Substitutions in a minibinder against an archaeal HEPN domain

The target was a HEPN domain-containing protein from a Candidatus Woesearchaeota archaeon: MNEAVNEYLMKAKQEMKRVDHIYWVSLKYTRTVDVIRNAIERMLNVLFFAVDCFLAYAMKQGKIENIPATPIQKAELAKRILSEADKSELADGIDFYLFLRKLLKAPFSREDEYRKTVRMIVDLEGKYVSVDLEELANYYAKVKAFLSAIEDIVKCEEVL

The starting design was an 83-residue minibinder: SQRAFLEEAYRRLKAIQAAQKRDPNASENAKRVTKVALITIKGWMKGKYTPQDALLALEDFLKLGAGENPDLGRLYREVRRQL

Modelled complex:
């Protein structure tokens, strides 16, 4: 495996261990919006490094000659490559990454902290998104699946 | 060493927890942070985590209590120096 590809994969997996601890341990004992936000921050880092891993792999395969500088440009490039390779579910995972970025930046309020019904209410440009434990579980599953799929692509040396 | 630091951190967190139990004004959030930190180090002692993984987990959680308990704040900054 290419040295850069492996480095980004290892960074993504390290961030995933941090997600796992927040999700399985911290939330069990401290059901607050701060903990929900910490989990999402680490999920974003997983996806950030997974995108870098994928782009390094795509460059090694000759699909691209250079990698853009900003996270959003990287995400858009990765989405295009994934779509062209008929990996539409992974391309949708890029949209999810961009959604989480907006979610963390948006104004939010807190409800039912320290209870099973804890939730972060996010104002996404006038439309409200409720992030409770069930929704956070959905995010966790999507992040884990995306990282696993990127790992499979690079370890199996799939032709893009 | 990171292992020696984690052993000392465990003793300090036990002392912090004892002080919090005696303090009727102790922050509920800070008490929960202390509890999760102790659980994290116990996980390391049981072989669930490497020293580095345990320190990263402590960094993530101790910062939430750093402003609410001075001893947690000091430990948070020390954890960051280990990383």
């Amino acid at each position: 495996m290419n040295e850069a590809v492996n480095e980004y994969l290892m960074k993504a997996k390290q961030e995933m261990k941090r997600v796992d601890h927040i999700y399985w341990v911290s939330l069990k004992y401290t059901r607050t919006v701060d903990v929900i936000r910490n989990a999402i921050e680490r999920m974003l880092n997983v996806l950030f490094f997974a995108v870098d891993c994928f782009l390094a792999y795509a460059m090694k395969q000759g699909k691209i000659e250079n990698i853009p500088a900003t996270p959003i440009q990287k995400a858009e490039l990765a989405k295009r490559i994934l779509s062209e390779a008929d990996k539409s579910e992974l391309a949708d995972g890029i949209d999810f990454y961009l959604f989480l970025r907006k979610l963390l930046k948006a104004p939010f309020s807190r409800e039912d902290e320290y209870r099973k019904t804890v939730r972060m209410i996010v104002d996404l440009e006038g439309k409200y998104v409720s992030v409770d434990l069930e929704e956070l579980a959905n995010y966790y599953a999507k992040v884990k699946a995306f990282l696993s799929a990127i790992e499979d692509i690079v370890k199996c040396e799939e032709v893009l | 060493s990171q292992r020696a630091f984690l052993e000392e951190a465990y003793r300090r967190l036990k002392a912090i927890q004892a002080a919090q139990k005696r303090d009727p004004n102790a922050s509920e959030n800070a008490k929960r942070v202390t509890k999760v930190a102790l659980i994290t180090i116990k996980g390391w002692m049981k072989g669930k985590y490497t020293p580095q993984d345990a320190l990263l987990a402590l960094e993530d959680f101790l910062k939430l209590g750093a402003g609410e308990n001075p001893d947690l704040g000091r430990l948070y900054r020390e954890v960051r120096r280990q990383l």

The target site comprised a helical face carrying Gln14, Lys17, Arg18, His21, Ile22, Ser26 and Tyr29, further helical residues from Asp34 to Arg42, and loop residues including Thr30 and Tyr114. The binder's second helix lay mainly against Tyr29, while its third helix faced the basic side chains of Lys17, Arg18 and Arg42. All structures and changes in binding described here came from a model's predictions, and none was measured. Each trial altered the best design so far, termed the template. Substitutions always refer to binder positions.

1. By the model's reckoning, the I39M+F61M variant bound about as well as the template. In the binder's second helix, Met39 rested on target Tyr29 as isoleucine had. In the third, Met61 retained the phenylalanine's contact with target Thr30 but not that with Ser26. A flexible, nonpolar side chain appeared tolerable at both positions, although offsetting effects could not be excluded. Neither substitution was kept.

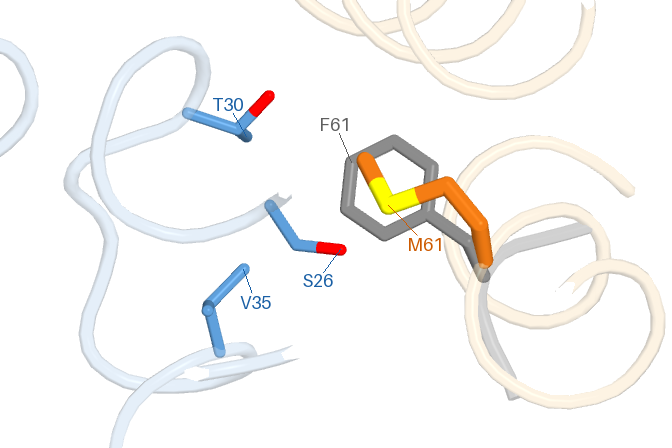
F61M beside target Ser26, Thr30 and Val35, with the old side chain in gray, the new in orange and target residues in blue. Here and below, any dashes link polar atoms that lie close in one sampled model; the description keeps to bonds found in a majority of the models.

2. Had the binder taken on K35L+L56Q, the predicted result would have been a large loss of binding. In the template, Lys35 of the second helix lay against target Tyr29, and Leu56 of the third against Gln14 and Arg18. The model could not place the variant reliably, so its contacts were unknown. Either shortening the lysine or making the leucine polar might have disturbed the packing.

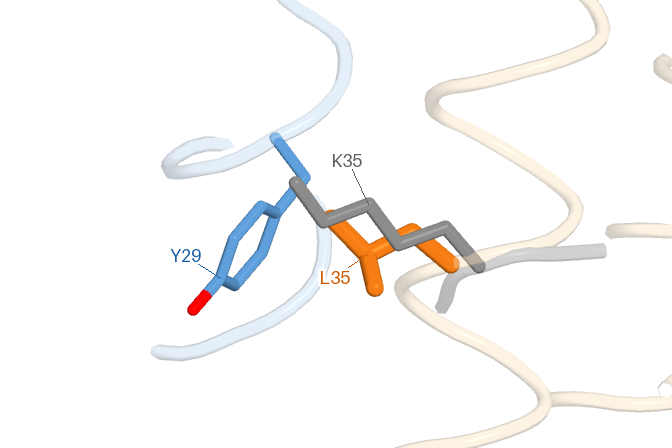
K35L near target Tyr29, with the variant superimposed on the template's pose.

3. For the A57Q+F61R variant, binding was expected to be far weaker than the template's. Both positions lay in the third helix, where Ala57 had touched target His21 and Phe61 had covered Ser26 and Thr30. No dependable binding mode emerged. Burying polar or charged groups in place of nonpolar ones was a plausible cost, but the two effects could not be separated.

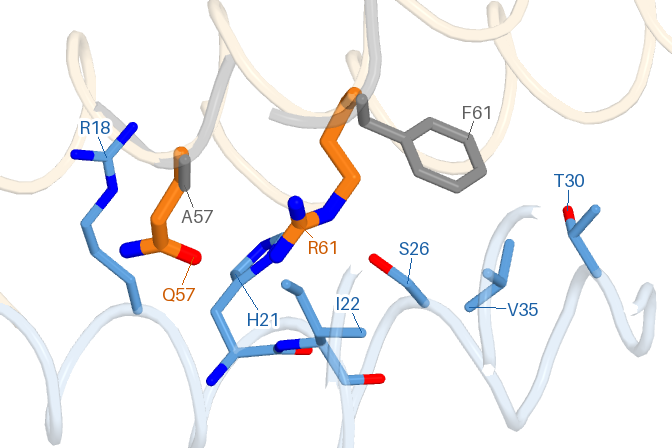
A57Q+F61R superimposed on the template's pose, near target residues including His21, Ser26 and Thr30.

4. The model judged the F61Y variant a weaker binder than the template. Tyr61 still packed against target Ser26 and now formed a hydrogen bond to Thr30, while binder Asp53 gained one to Gln14. The added bonds thus brought no predicted benefit. Possibly the hydroxyl cost more to strip of water than it recovered at the interface.

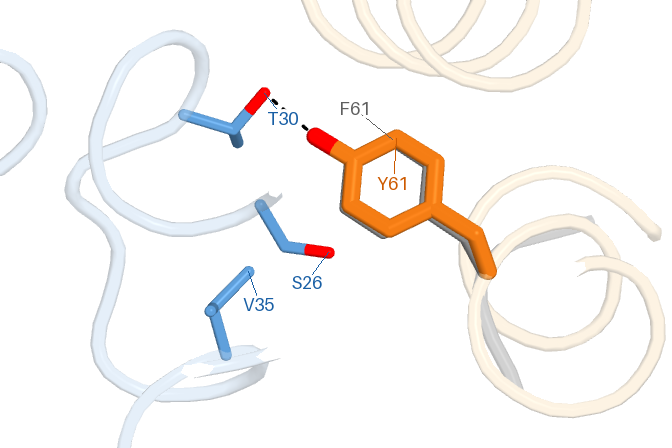
F61Y with target Ser26, Thr30 and Val35.

5. Adopting K35Q+K63Y was predicted to reduce binding. Gln35 remained against target Tyr29. In the third helix, Lys63 had formed a salt bridge with target Glu41 while lying near the like charge of Arg42; Tyr63 instead packed against Asn38 and hydrogen-bonded to it. Binder Arg32 also lost contact with Thr30. Giving up the salt bridge may have outweighed any relief of repulsion, though the change at position 35 could also have contributed.

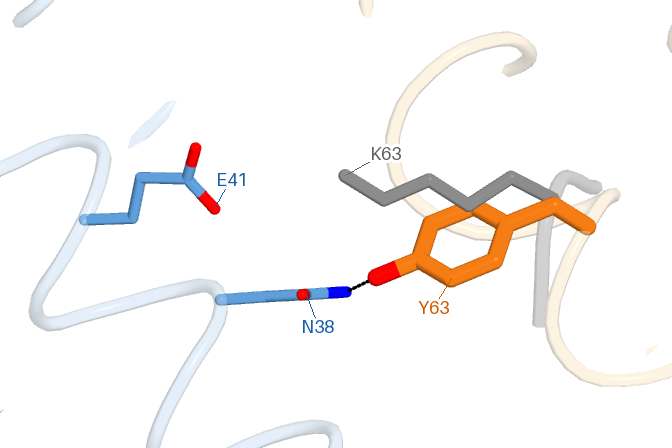
K63Y with target Asn38 and Glu41.

6. With T40S, the expected binding fell far below the template's. Thr40, in the second helix, had both hydrogen-bonded to target His21 and packed against it. Serine preserved the bond but lost the packing, and the distant salt bridge between binder Lys63 and target Glu41 also disappeared. The threonine methyl group therefore seemed to help seat the binder on the histidine.

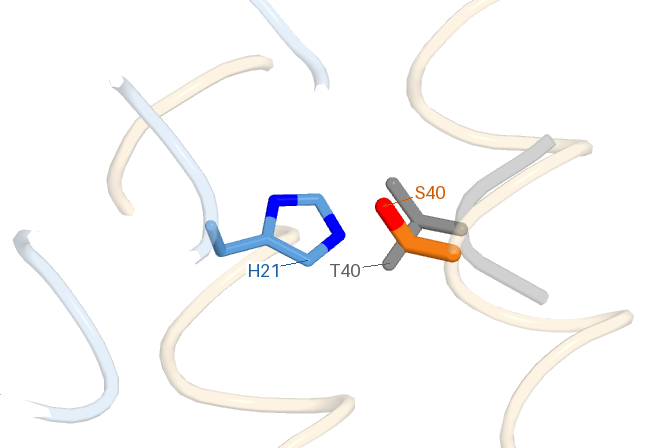
T40S beside target His21.

7. According to the model, the D60F variant was a much weaker binder than the template. From the third helix, Asp60 had formed salt bridges with target Arg18 and Arg42, touched Ile22 and made a backbone hydrogen bond with Asn38. The variant's position on the target was uncertain. A bulky, uncharged ring could not pair with the arginines, which probably explained the loss.

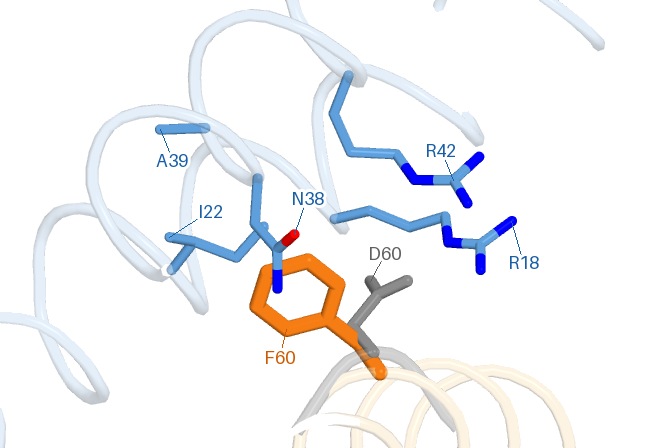
D60F superimposed on the template's pose, among target residues including Arg18, Ile22, Asn38 and Arg42.

8. Introducing R32Y led to a predicted loss of binding. Arg32, in the second helix, had packed against target Thr30 and Tyr114 and hydrogen-bonded to the backbone of Tyr29. Tyrosine maintained the packing but not the bond, and a new hydrogen bond from binder Asp53 to target Gln14 did not compensate. Arginine's reach and ability to donate to a backbone carbonyl appeared to matter.

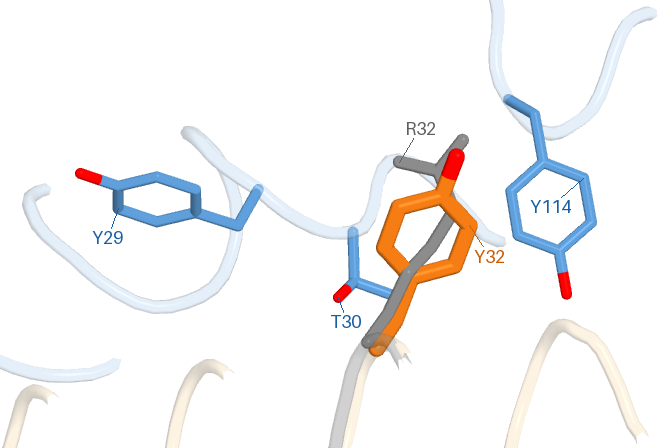
R32Y with target Tyr29, Thr30 and Tyr114.

9. For the E28R variant, binding was expected to be stronger than the template's. Glu28, in the second helix, had made no persistent contact with the target, whereas Arg28 lay against Tyr114. Arginine's long chain and flat, positive end group suit an aromatic ring, and probably extended the interface onto this target loop. The variant became the template.

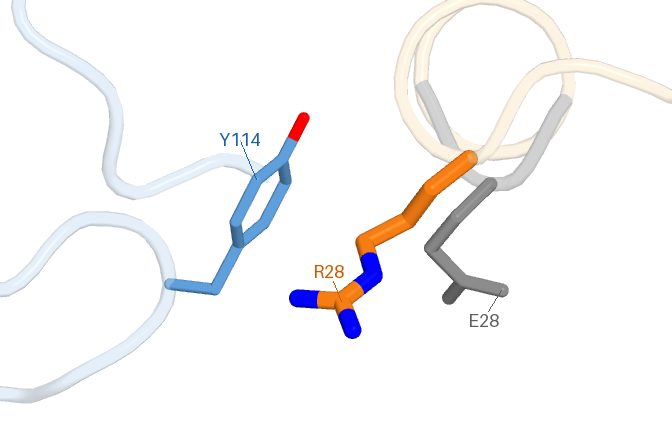
E28R beside target Tyr114.

10. By the model's estimate, the R28L+D53E variant bound more weakly than the new template. Leu28 did not sustain the contact with target Tyr114. In the third helix, Glu53 preserved the aspartate's salt bridge with target Lys17 and added packing against it, but binder Arg32 lost its bond to the Tyr29 backbone. Weakened contacts around Tyr114 and Tyr29 offered a likely explanation, although the glutamate was never tested alone.

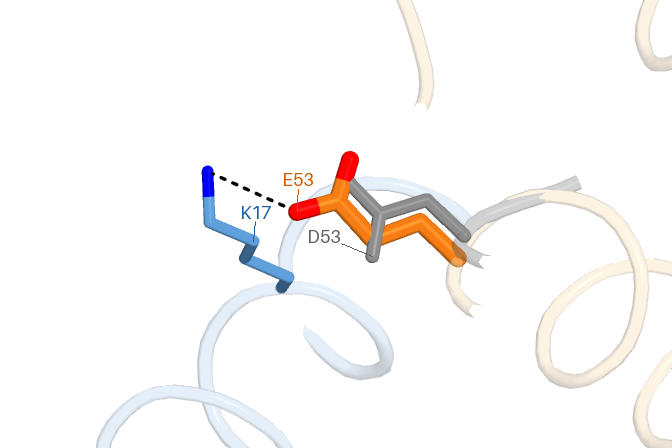
D53E beside target Lys17.

11. Had the binder acquired K35M+Y49F, the modelled result would have been weaker binding. Met35 lay on target Tyr29 as lysine had, and Phe49, in a binder loop, met His21 as tyrosine had. These unchanged contacts did not explain the decline. The lysine's charge or the tyrosine's hydroxyl may have contributed in some less direct way.

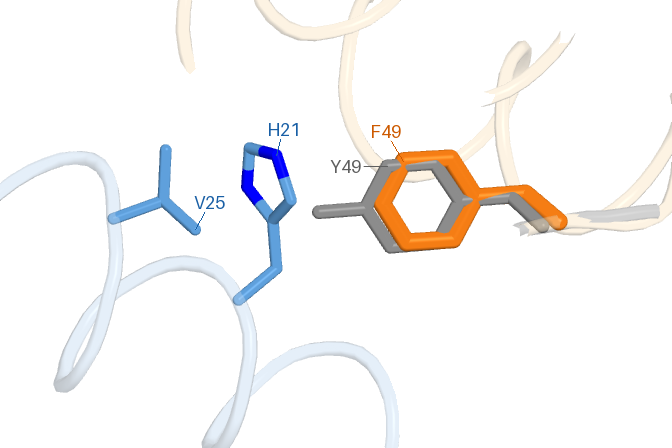
Y49F with target His21 and Val25.

12. The D53I variant was expected to bind far more weakly than the template. Isoleucine touched target Lys17 but could not replace the aspartate's salt bridge. Packing also lapsed between binder Val36 and target Ser26, and between binder Thr40 and target His21. This suggested that the charge pair helped to hold the neighbouring helix in position as well.

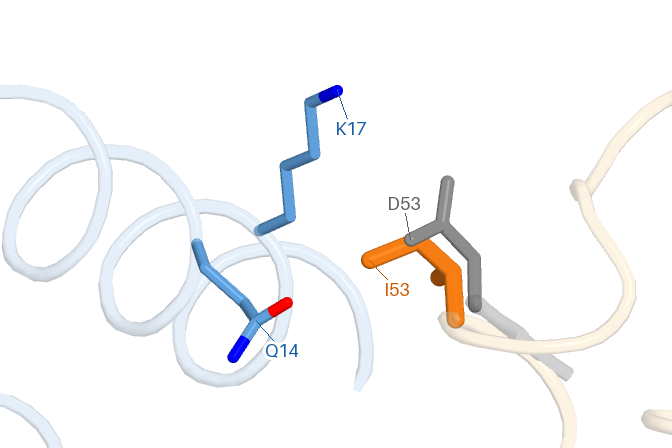
D53I with target Gln14 and Lys17.

13. The model rated the N29D+L56I variant a far weaker binder than the template. Binder Asn29, in the second helix, had only grazed target Thr30 and Tyr114, while Leu56 had rested on Gln14 and Arg18. No reliable complex was obtained. Both replacements of Leu56 had now accompanied large predicted losses, hinting that leucine's shape mattered, but the new charge at position 29 might equally have been responsible here.

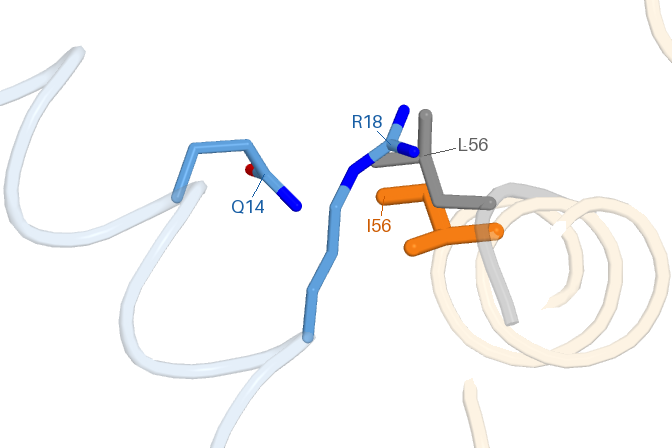
L56I with target Gln14 and Arg18.

14. Taking on N29L+A57F produced a large predicted improvement in binding. Binder Leu29 formed a backbone hydrogen bond with target Tyr114; since leucine's side chain cannot make such bonds, it presumably acted through local positioning. Where Ala57 had reached only target His21, Phe57 packed against Lys17, Arg18 and His21. The ring plausibly filled space between the histidine and the long basic side chains. The gain could not be apportioned, and both substitutions entered the template.

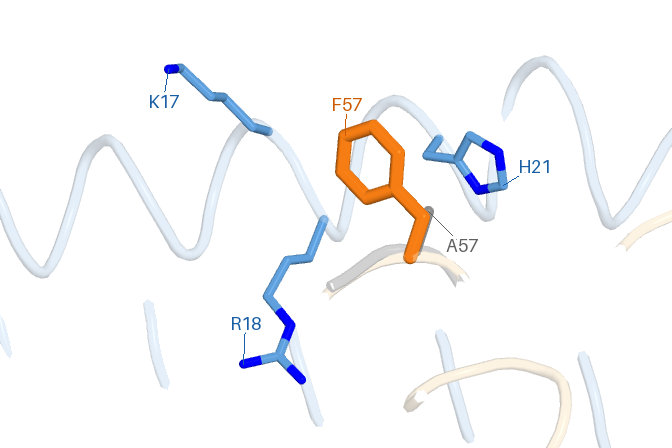
A57F with target Lys17, Arg18 and His21.

15. For the F61I+L64I variant, the expectation was stronger binding than the template's. Phe61 had by then been contacting target Ser26, Thr30 and Val35, whereas Ile61 packed against His21. One turn along the third helix, Leu64 had touched only Asp34, while Ile64 also reached Val35 and Asn38. The pair seemed to repack this surface jointly, with position 64 taking over the Val35 contact. Both were carried forward.

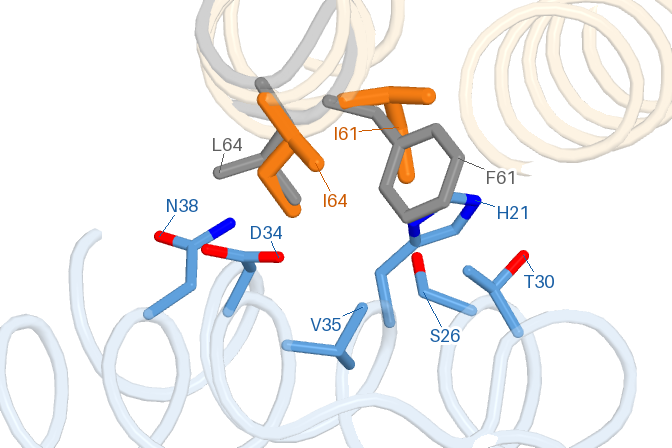
F61I+L64I with target residues including His21, Asp34, Val35 and Asn38.

16. By the model's reckoning, the I39L+F57R variant was a far weaker binder than the template. Leu39 stayed against target Tyr29. Arg57 touched and hydrogen-bonded to target His21 but gave up the phenylalanine's packing on Lys17 and Arg18, and binder Tyr49 lost contact with His21. A positive charge beside these basic residues was the more obvious liability, although I39L was not tested separately. The template was retained.

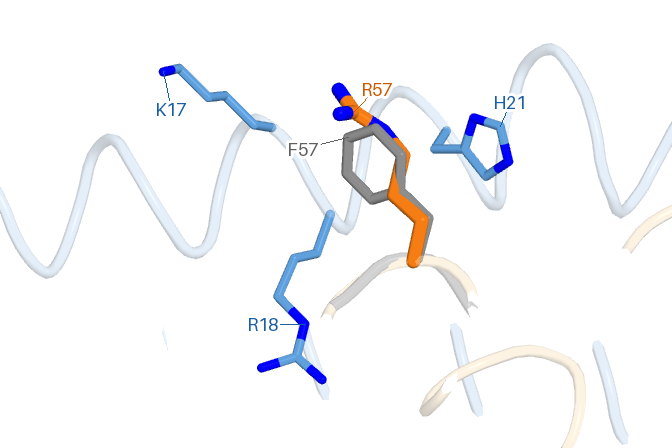
F57R with target Lys17, Arg18 and His21.

The best design overall came from trial 15 and carried E28R+N29L+A57F+F61I+L64I. Its interface was modelled with confidence, and its predicted binding was far stronger than that of the starting design.

Its sequence was: SQRAFLEEAYRRLKAIQAAQKRDPNASRLAKRVTKVALITIKGWMKGKYTPQDALLFLEDILKIGAGENPDLGRLYREVRRQL

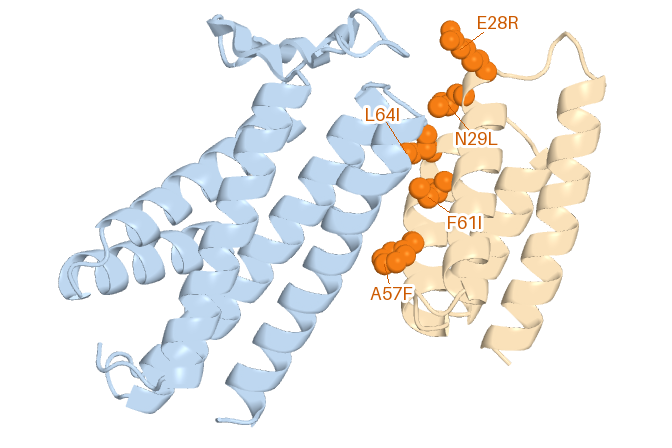
The final complex, with the target in pale blue, the binder in pale orange and side chains differing from the start as orange spheres.

Taken together, the predictions favored a binder that combined acidic anchors with close packing. Binder Asp53 paired with target Lys17, and Asp60 with Arg18 and Arg42, supported by the untested Glu59 beside Arg18. Around target His21, the preferred side chains were threonine at binder position 40, tyrosine at 49 and phenylalanine at 57. Isoleucines at 61 and 64 were favored as a pair, extending the packing towards Val35 and Asn38. At target Tyr29 and Tyr114, the predictions favored arginines at binder positions 28 and 32, with Leu29 supported only in combination with Phe57. Binder Lys35, Val36 and Ile39 covered target Tyr29, and Leu56 covered Gln14 and Arg18.

The predictions argued most clearly against hydrophobic replacements for Asp53 or Asp60, and against removing the methyl group of Thr40. Polar or positive side chains at 57 and 61 were also disfavored, as was any tested replacement of Lys35 or Leu56, although most of that evidence came from paired substitutions. An added hydrogen bond did not in itself improve predicted binding, and the favored changes generally widened the packing while leaving the acidic anchors intact.